User: The target is a MobA-like NTP transferase domain-containing protein from the Terrabacteria group.

Target sequence: MVTGIVMASGRSTRMGRYKLLLKYKGKYLIEYVLDAVNKSNLEDKIVVTGNETIAELAQTRDLKVVKNSQAYMGQSQSIKLGLKAASKISGYAFITGDQPFLNESLINKLIEEFEKNQDKFIVPIYKGRRGNPVIFPWKYRNELLALNGDLGGKTILKNHEDNIFFVEVDEEYFLWDIDTEKDYIELLQSNYH

Starting minibinder: MPYIDFEGLTEEEQREWLAALRAIFAFLDAYGDQYSEDEADRLFIRLYDELEAVFEARRRARQ

Predicted complex (target, then binder):
Amino acid sequence: MVTGIVMASGRSTRMGRYKLLLKYKGKYLIEYVLDAVNKSNLEDKIVVTGNETIAELAQTRDLKVVKNSQAYMGQSQSIKLGLKAASKISGYAFITGDQPFLNESLINKLIEEFEKNQDKFIVPIYKGRRGNPVIFPWKYRNELLALNGDLGGKTILKNHEDNIFFVEVDEEYFLWDIDTEKDYIELLQSNYH
Amino acid sequence: MPYIDFEGLTEEEQREWLAALRAIFAFLDAYGDQYSEDEADRLFIRLYDELEAVFEARRRARQ
Repeated sequence: MVTGIVMASGRSTRMGRYKLLLKYKGKYLIEYVLDAVNKSNLEDKIVVTGNETIAELAQTRDLKVVKNSQAYMGQSQSIKLGLKAASKISGYAFITGDQPFLNESLINKLIEEFEKNQDKFIVPIYKGRRGNPVIFPWKYRNELLALNGDLGGKTILKNHEDNIFFVEVDEEYFLWDIDTEKDYIELLQSNYH
Repeated sequence: MPYIDFEGLTEEEQREWLAALRAIFAFLDAYGDQYSEDEADRLFIRLYDELEAVFEARRRARQ
């Protein structure tokens, strides 16, 4: 059983502050991720955000909202808030809000592989490039709680490279995240949906 | 929710739309601290919706 934690508190840059509220084909970018999470086999579905619009969008999908009024403390704060709201389970999926092509099929594939390998990290990969979501076994909970500042789960993965099970995805765009204006222009010109 | 079909805009309209979006970011960068975070987010949404409405009206007028 896997808890999904949607990380929707990015406030460190101007693009980061508003990017989840940019639109693509009539929906906010965050809505694509929320819809994929809502349709998935995740046991718990948690959204960590300081944004009231994102909170409302999550609530309309019956997702659990955890308010992060301290987003300035960095990514580690959002991780801790999500972990504290999660039930005791086998693993945690960390899901970024900026992947408009993430779908429930990919999430469910990662969960299925995690259930076969519950002591390993599950990391999606496309031709050598790692992506999100990443599933963390429950046994790493204390290492996640010990993170500080803008450190995230990637720091932990670097220390445990020999315990990663990689899941190959079929198309690069499933892992595509929108970080820059250039990324957003490329998204607007795409036809994958 | 109304939206713009970006690929349905002319190349000139695409450049103008992107320039207007950059102007919204620049405005909020310069003056956003006068608003609470929630007010600034709602203002962004409003300005973005108005931008899309203007360009959609122009597209319809071409047809």

Reply: All structures and binding outcomes here are predicted, not measured.

User: What does Leu18→Ala/Leu21→Asn do to the starting binder?

Reply: It is predicted to bind worse, so the start remains the running best. In the binder's first helix, Leu18 rests against target Ile185, and Leu21 against target Leu22 and Tyr184. The small alanine and polar asparagine only graze the target. Lost hydrophobic contact is the likely cost, though the two mutations' shares can't be separated.

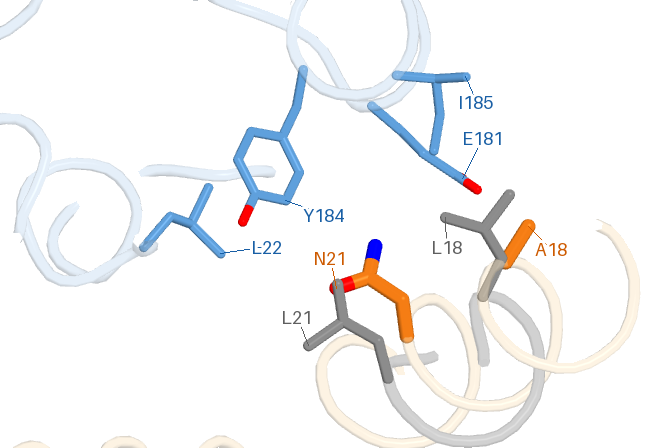
Leu18→Ala/Leu21→Asn, with old side chains in gray, new ones in orange, and target Leu22, Glu181, Tyr184 and Ile185 in blue. Each close-up shows one of several predicted models, with close polar atoms joined by dashes; the text goes by what most predictions agree on, which may be fewer bonds.

User: What about Glu7→Asn?

Reply: Predicted affinity rises, and this becomes the running best. Glu7, in the binder's opening loop, lies against target Gln189. Asparagine keeps that contact, and adds a hydrogen bond to the Gln189 backbone, a plausible source of the gain. Elsewhere, binder Glu37 gains a backbone hydrogen bond with target Arg17, while binder Met1 leaves target Lys23 and Tyr28.

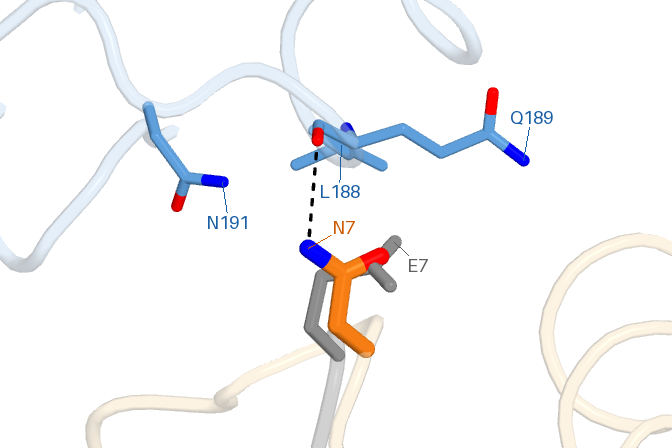
Glu7→Asn beside target Leu188, Gln189 and Asn191.

User: How does Asn7→Glu/Phe44→Tyr fare?

Reply: The modelled interaction gets weaker, and neither mutation is kept. Reverting position 7 removes the hydrogen bond to target Gln189. Phe44, in the binder's second helix, sits among target Tyr18, Leu21 and Leu22; tyrosine bonds to the backbone of that Leu21 but loses Leu22. A hydroxyl may suit this hydrophobic patch poorly, but the reversion alone could explain the result.

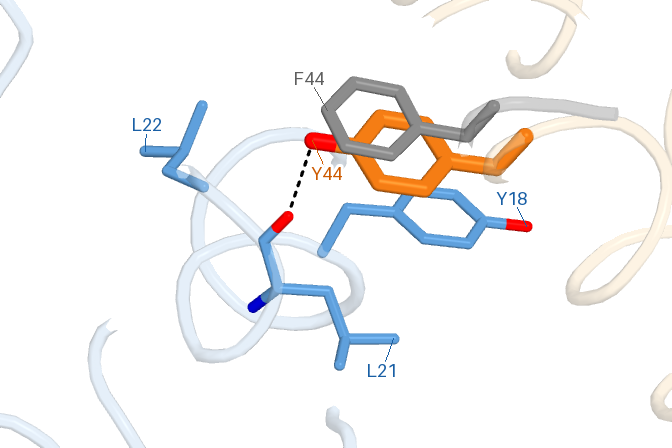
Phe44→Tyr with target Tyr18, Leu21 and Leu22.

User: And Ala26→Asp?

Reply: Predicted affinity is about the same, so Ala26 stays. The alanine, in the first helix, has no lasting contact with the target, whereas aspartate forms a salt bridge with target Arg14. Such a pairing may only just repay the cost of taking both charges partly out of water.

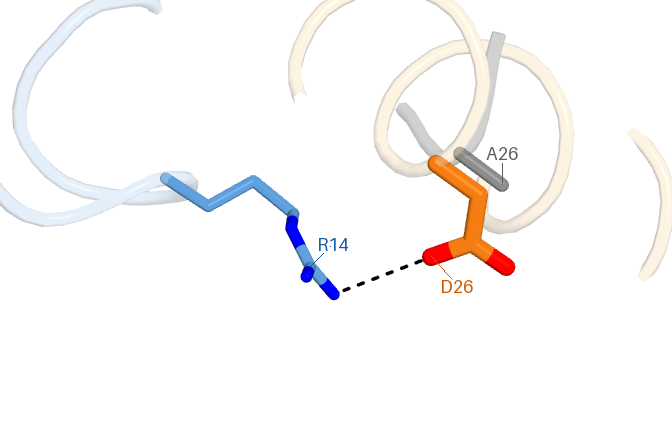
Ala26→Asp near target Arg14.

User: What happens with Asp38→Asn/Glu56→Gln?

Reply: The design is predicted to bind more tightly, and both second-helix mutations join the running best. Binder Asp38 puts a negative charge near target Glu52. Neutral asparagine removes that repulsion and hydrogen-bonds to the glutamate's side chain and backbone. Position 56 makes no steady contact before or after, so 38 is the likelier contributor, though this round doesn't isolate it.

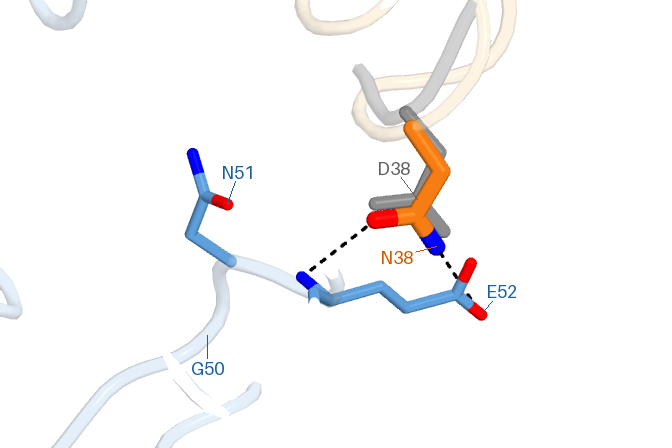
Asp38→Asn alongside target Gly50, Asn51 and Glu52.

User: What does Asn7→Phe/Phe25→Val give?

Reply: Predicted affinity falls sharply, and the pair is dropped. Phenylalanine at 7 still touches target Gln189 but loses the hydrogen bond. In the first helix, Phe25 lies against target Met15 and Tyr18 in the running best, while the shorter valine holds neither. Both losses probably contribute.

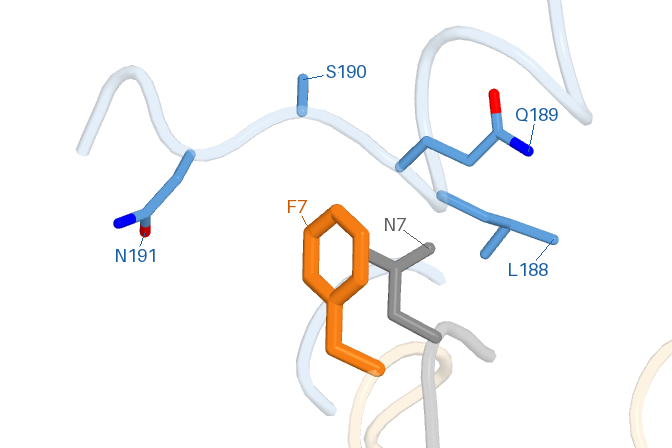
Asn7→Phe with target Leu188, Gln189, Ser190 and Asn191.

User: How about Asn7→Leu/Tyr48→Phe?

Reply: This is predicted to bind more weakly, leaving the running best unchanged. Leu7 stays against target Gln189, and Phe48, in the second helix, against target Leu22 and Lys23. Each gives up a hydrogen bond, however: position 7 to the Gln189 backbone, and position 48 to target Tyr184. That suggests nonpolar contact alone falls short at one or both sites.

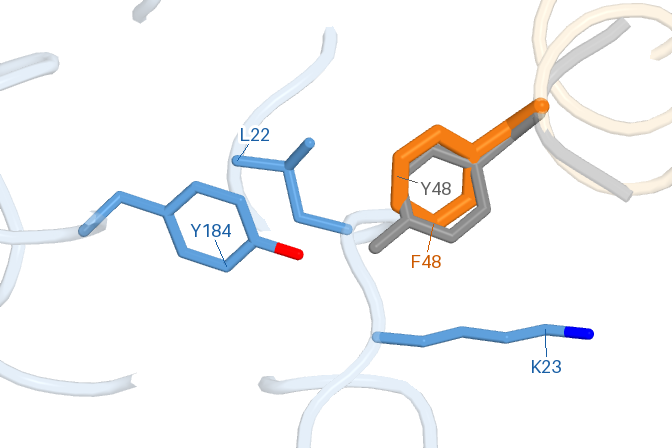
Tyr48→Phe beside target Leu22, Lys23 and Tyr184.

User: What comes of Leu18→Arg/Phe25→Leu?

Reply: The modelled interaction is essentially unchanged, and neither is carried forward. Arg18 keeps the contact with target Ile185 and adds a salt bridge to target Glu181. Leu25 retains target Tyr18 but loses Met15, and the binder's own Glu52 loses its salt bridge to target Lys23. Gains and losses may cancel, or both mutations may simply be tolerated.

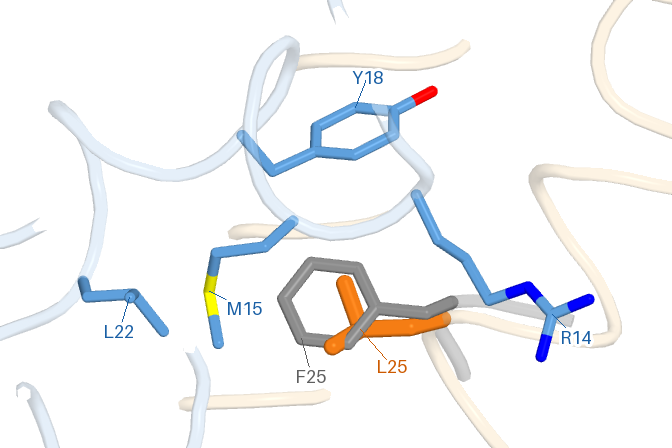
Phe25→Leu with target Arg14, Met15, Tyr18 and Leu22.

User: And Arg22→Tyr/Phe44→Tyr?

Reply: The design is predicted to bind far worse and is set aside. Arg22, in the first helix, forms a salt bridge with target Glu181; tyrosine touches that residue but has no charge to pair with it. Tyr44 again trades contact with target Leu22 for a hydrogen bond to the backbone of target Leu21. Binder Asn38 also loses its bond to the backbone of target Glu52, so the cost may be spread over several sites.

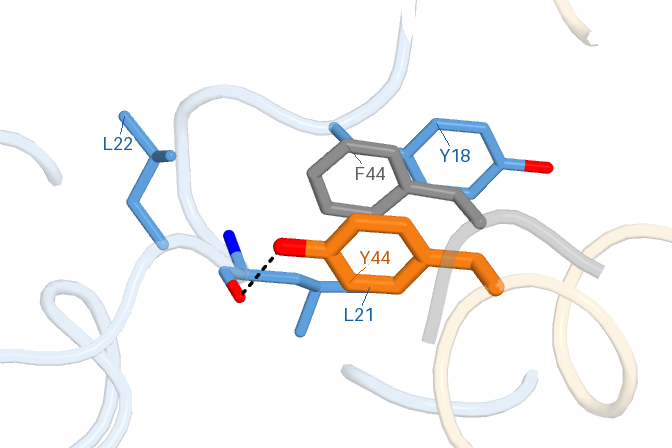
Phe44→Tyr among target Tyr18, Leu21 and Leu22.

User: What is the effect of Leu18→Phe/Asn38→Thr?

Reply: Predicted affinity holds roughly level, so the running best stands. Phe18 reaches beyond target Ile185 to Glu181, Tyr184 and Leu188. Thr38 only brushes target Glu52, losing asparagine's hydrogen bonds, and binder Arg42 loses its salt bridge to that glutamate. The larger ring may offset those losses, or avoiding a negative charge at 38 may matter more than the bonds.

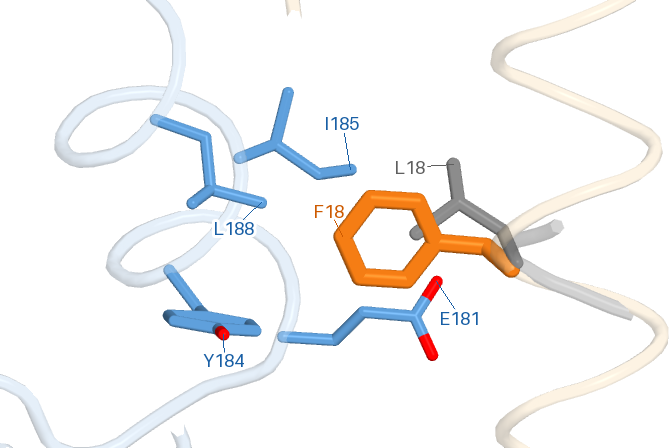
Leu18→Phe with target Glu181, Tyr184, Ile185 and Leu188.

User: What about Phe25→Glu?

Reply: The modelled interaction gets much weaker, and Phe25 stays. Where the ring lies against target Met15 and Tyr18, glutamate hardly reaches either. Other contacts go too, including binder Leu21 with target Tyr184 and binder Ala40 with target Tyr18. This single mutation shows that position 25 matters, probably because a carboxylate is a poor cover for a hydrophobic surface.

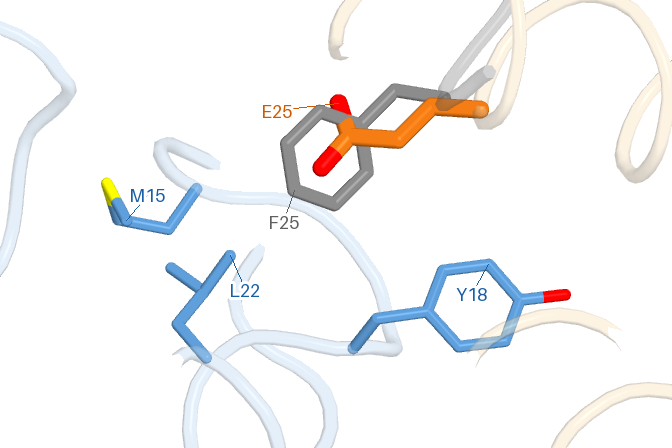
Phe25→Glu near target Met15, Tyr18 and Leu22.

User: How does Ala40→Leu do?

Reply: It is predicted to bind about as well, and isn't adopted. Alanine at this second-helix position already touches target Tyr18, and leucine does the same. The extra bulk finds no new partner, which may be why it adds nothing.

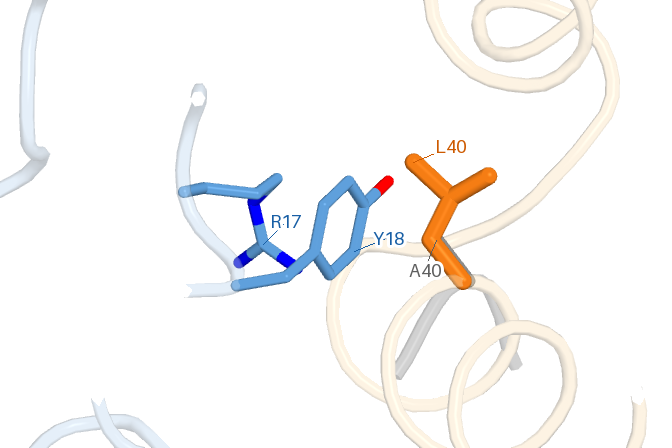
Ala40→Leu beside target Arg17 and Tyr18.

User: What happens with Leu21→Tyr/Arg22→Tyr?

Reply: Predicted affinity falls steeply, and both are discarded. Binder Tyr21 touches target Leu22 and Tyr184 just as leucine does, but binder Tyr48 loses its contact with Leu22, perhaps through crowding. Tyr22 again forfeits the salt bridge to target Glu181. Both rounds with Arg22→Tyr fare very badly, which points to that bridge, although the mutation never appears alone.

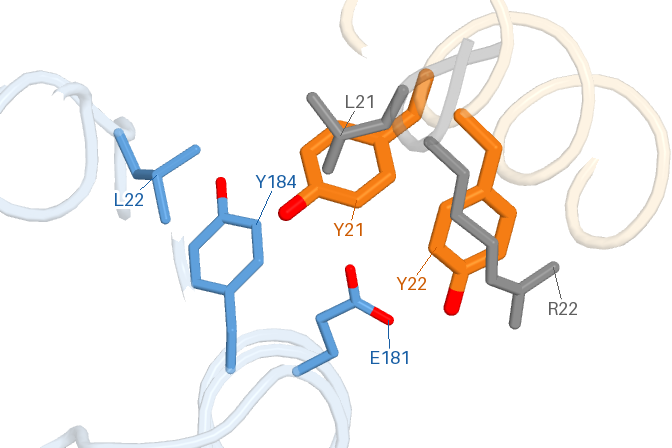
Leu21→Tyr/Arg22→Tyr with target Leu22, Glu181 and Tyr184.

User: And Phe6→Met?

Reply: The design is predicted to bind more weakly, so Phe6 remains. Either side chain in this loop contacts target Leu188 and Gln189. With methionine, though, neighboring Asn7 loses both its contact and its hydrogen bond with Gln189. The rigid ring may hold the loop in place better than a flexible chain does.

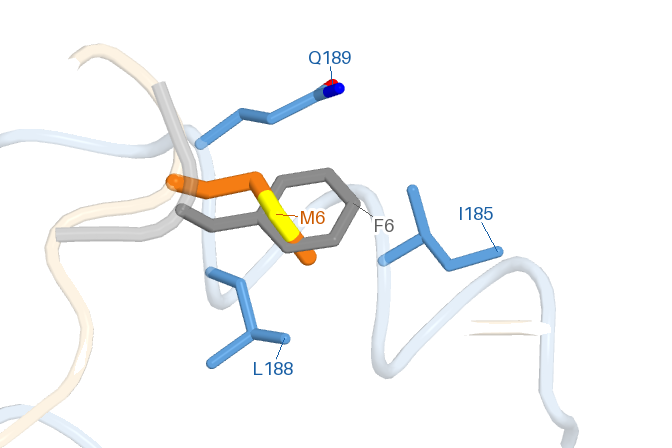
Phe6→Met alongside target Ile185, Leu188 and Gln189.

User: What does Trp17→Phe/Leu18→Ile do?

Reply: The modelled interaction gets stronger, making this the running best. In the first helix, Trp17 lies against target Tyr184 and Leu188, while the smaller phenylalanine only skims Leu188. Ile18 keeps target Ile185 and adds contact with Glu181. Its branched shape may fit better, but with contact lost at 17, the contacts don't fully explain the gain, and neither mutation can take sole credit.

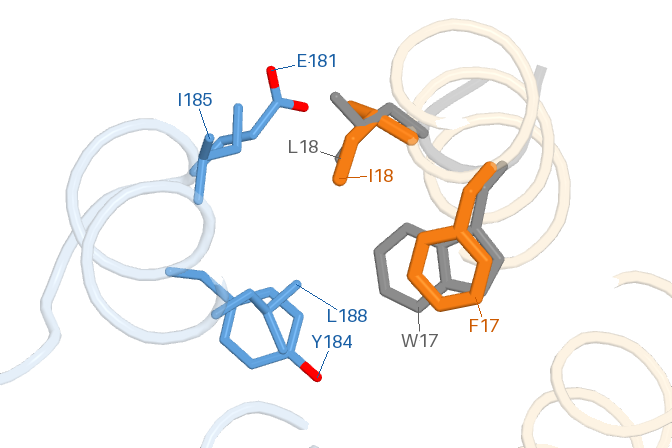
Trp17→Phe/Leu18→Ile with target Glu181, Tyr184, Ile185 and Leu188.

User: Which design is best overall?

Reply: The one carrying Glu7→Asn/Trp17→Phe/Leu18→Ile/Asp38→Asn/Glu56→Gln. It is predicted to bind far better than the start, with a confidently modelled interface.

Final sequence: MPYIDFNGLTEEEQREFIAALRAIFAFLDAYGDQYSENEADRLFIRLYDELEAVFQARRRARQ

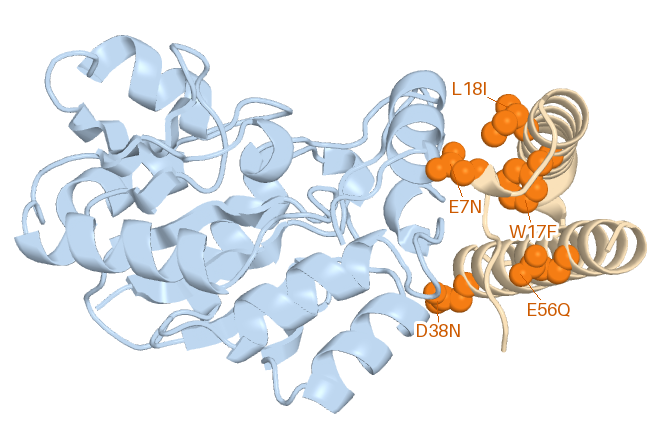
The final complex, with the target in pale blue, the binder in pale orange, and side chains that differ from the start as orange spheres.

User: What does this target want from a binder?

Reply: The predictions favor a hydrophobic center with well-matched polar groups around it. Binder Leu21, Phe25, Phe44 and Tyr48 cover the surface formed by target Tyr18, Leu21, Leu22 and Tyr184. Position 25 does best with a large nonpolar side chain, and tyrosine at 48 adds a hydrogen bond. Position 18, facing target Ile185, appears to accept various sizeable side chains, with isoleucine alongside Phe17 in the best design.

Around that center, they favor an aromatic ring at 6 and asparagine at 7 against target Gln189, arginine at 22 opposite target Glu181, and a neutral polar residue at 38 beside target Glu52. Binder Asp41 and Asp49 pair with target Arg17 and Lys23 respectively, though no round tests them.

They disfavor negative charge at 25, and probably at 38, as well as methionine at 6 and losing the hydrogen bond at 7. On the evidence of paired mutations only, avoid alanine at 18, asparagine at 21, valine at 25, and tyrosine at 21, 22 or 44. An extra salt bridge at 26 or more bulk at 40 brings no predicted gain.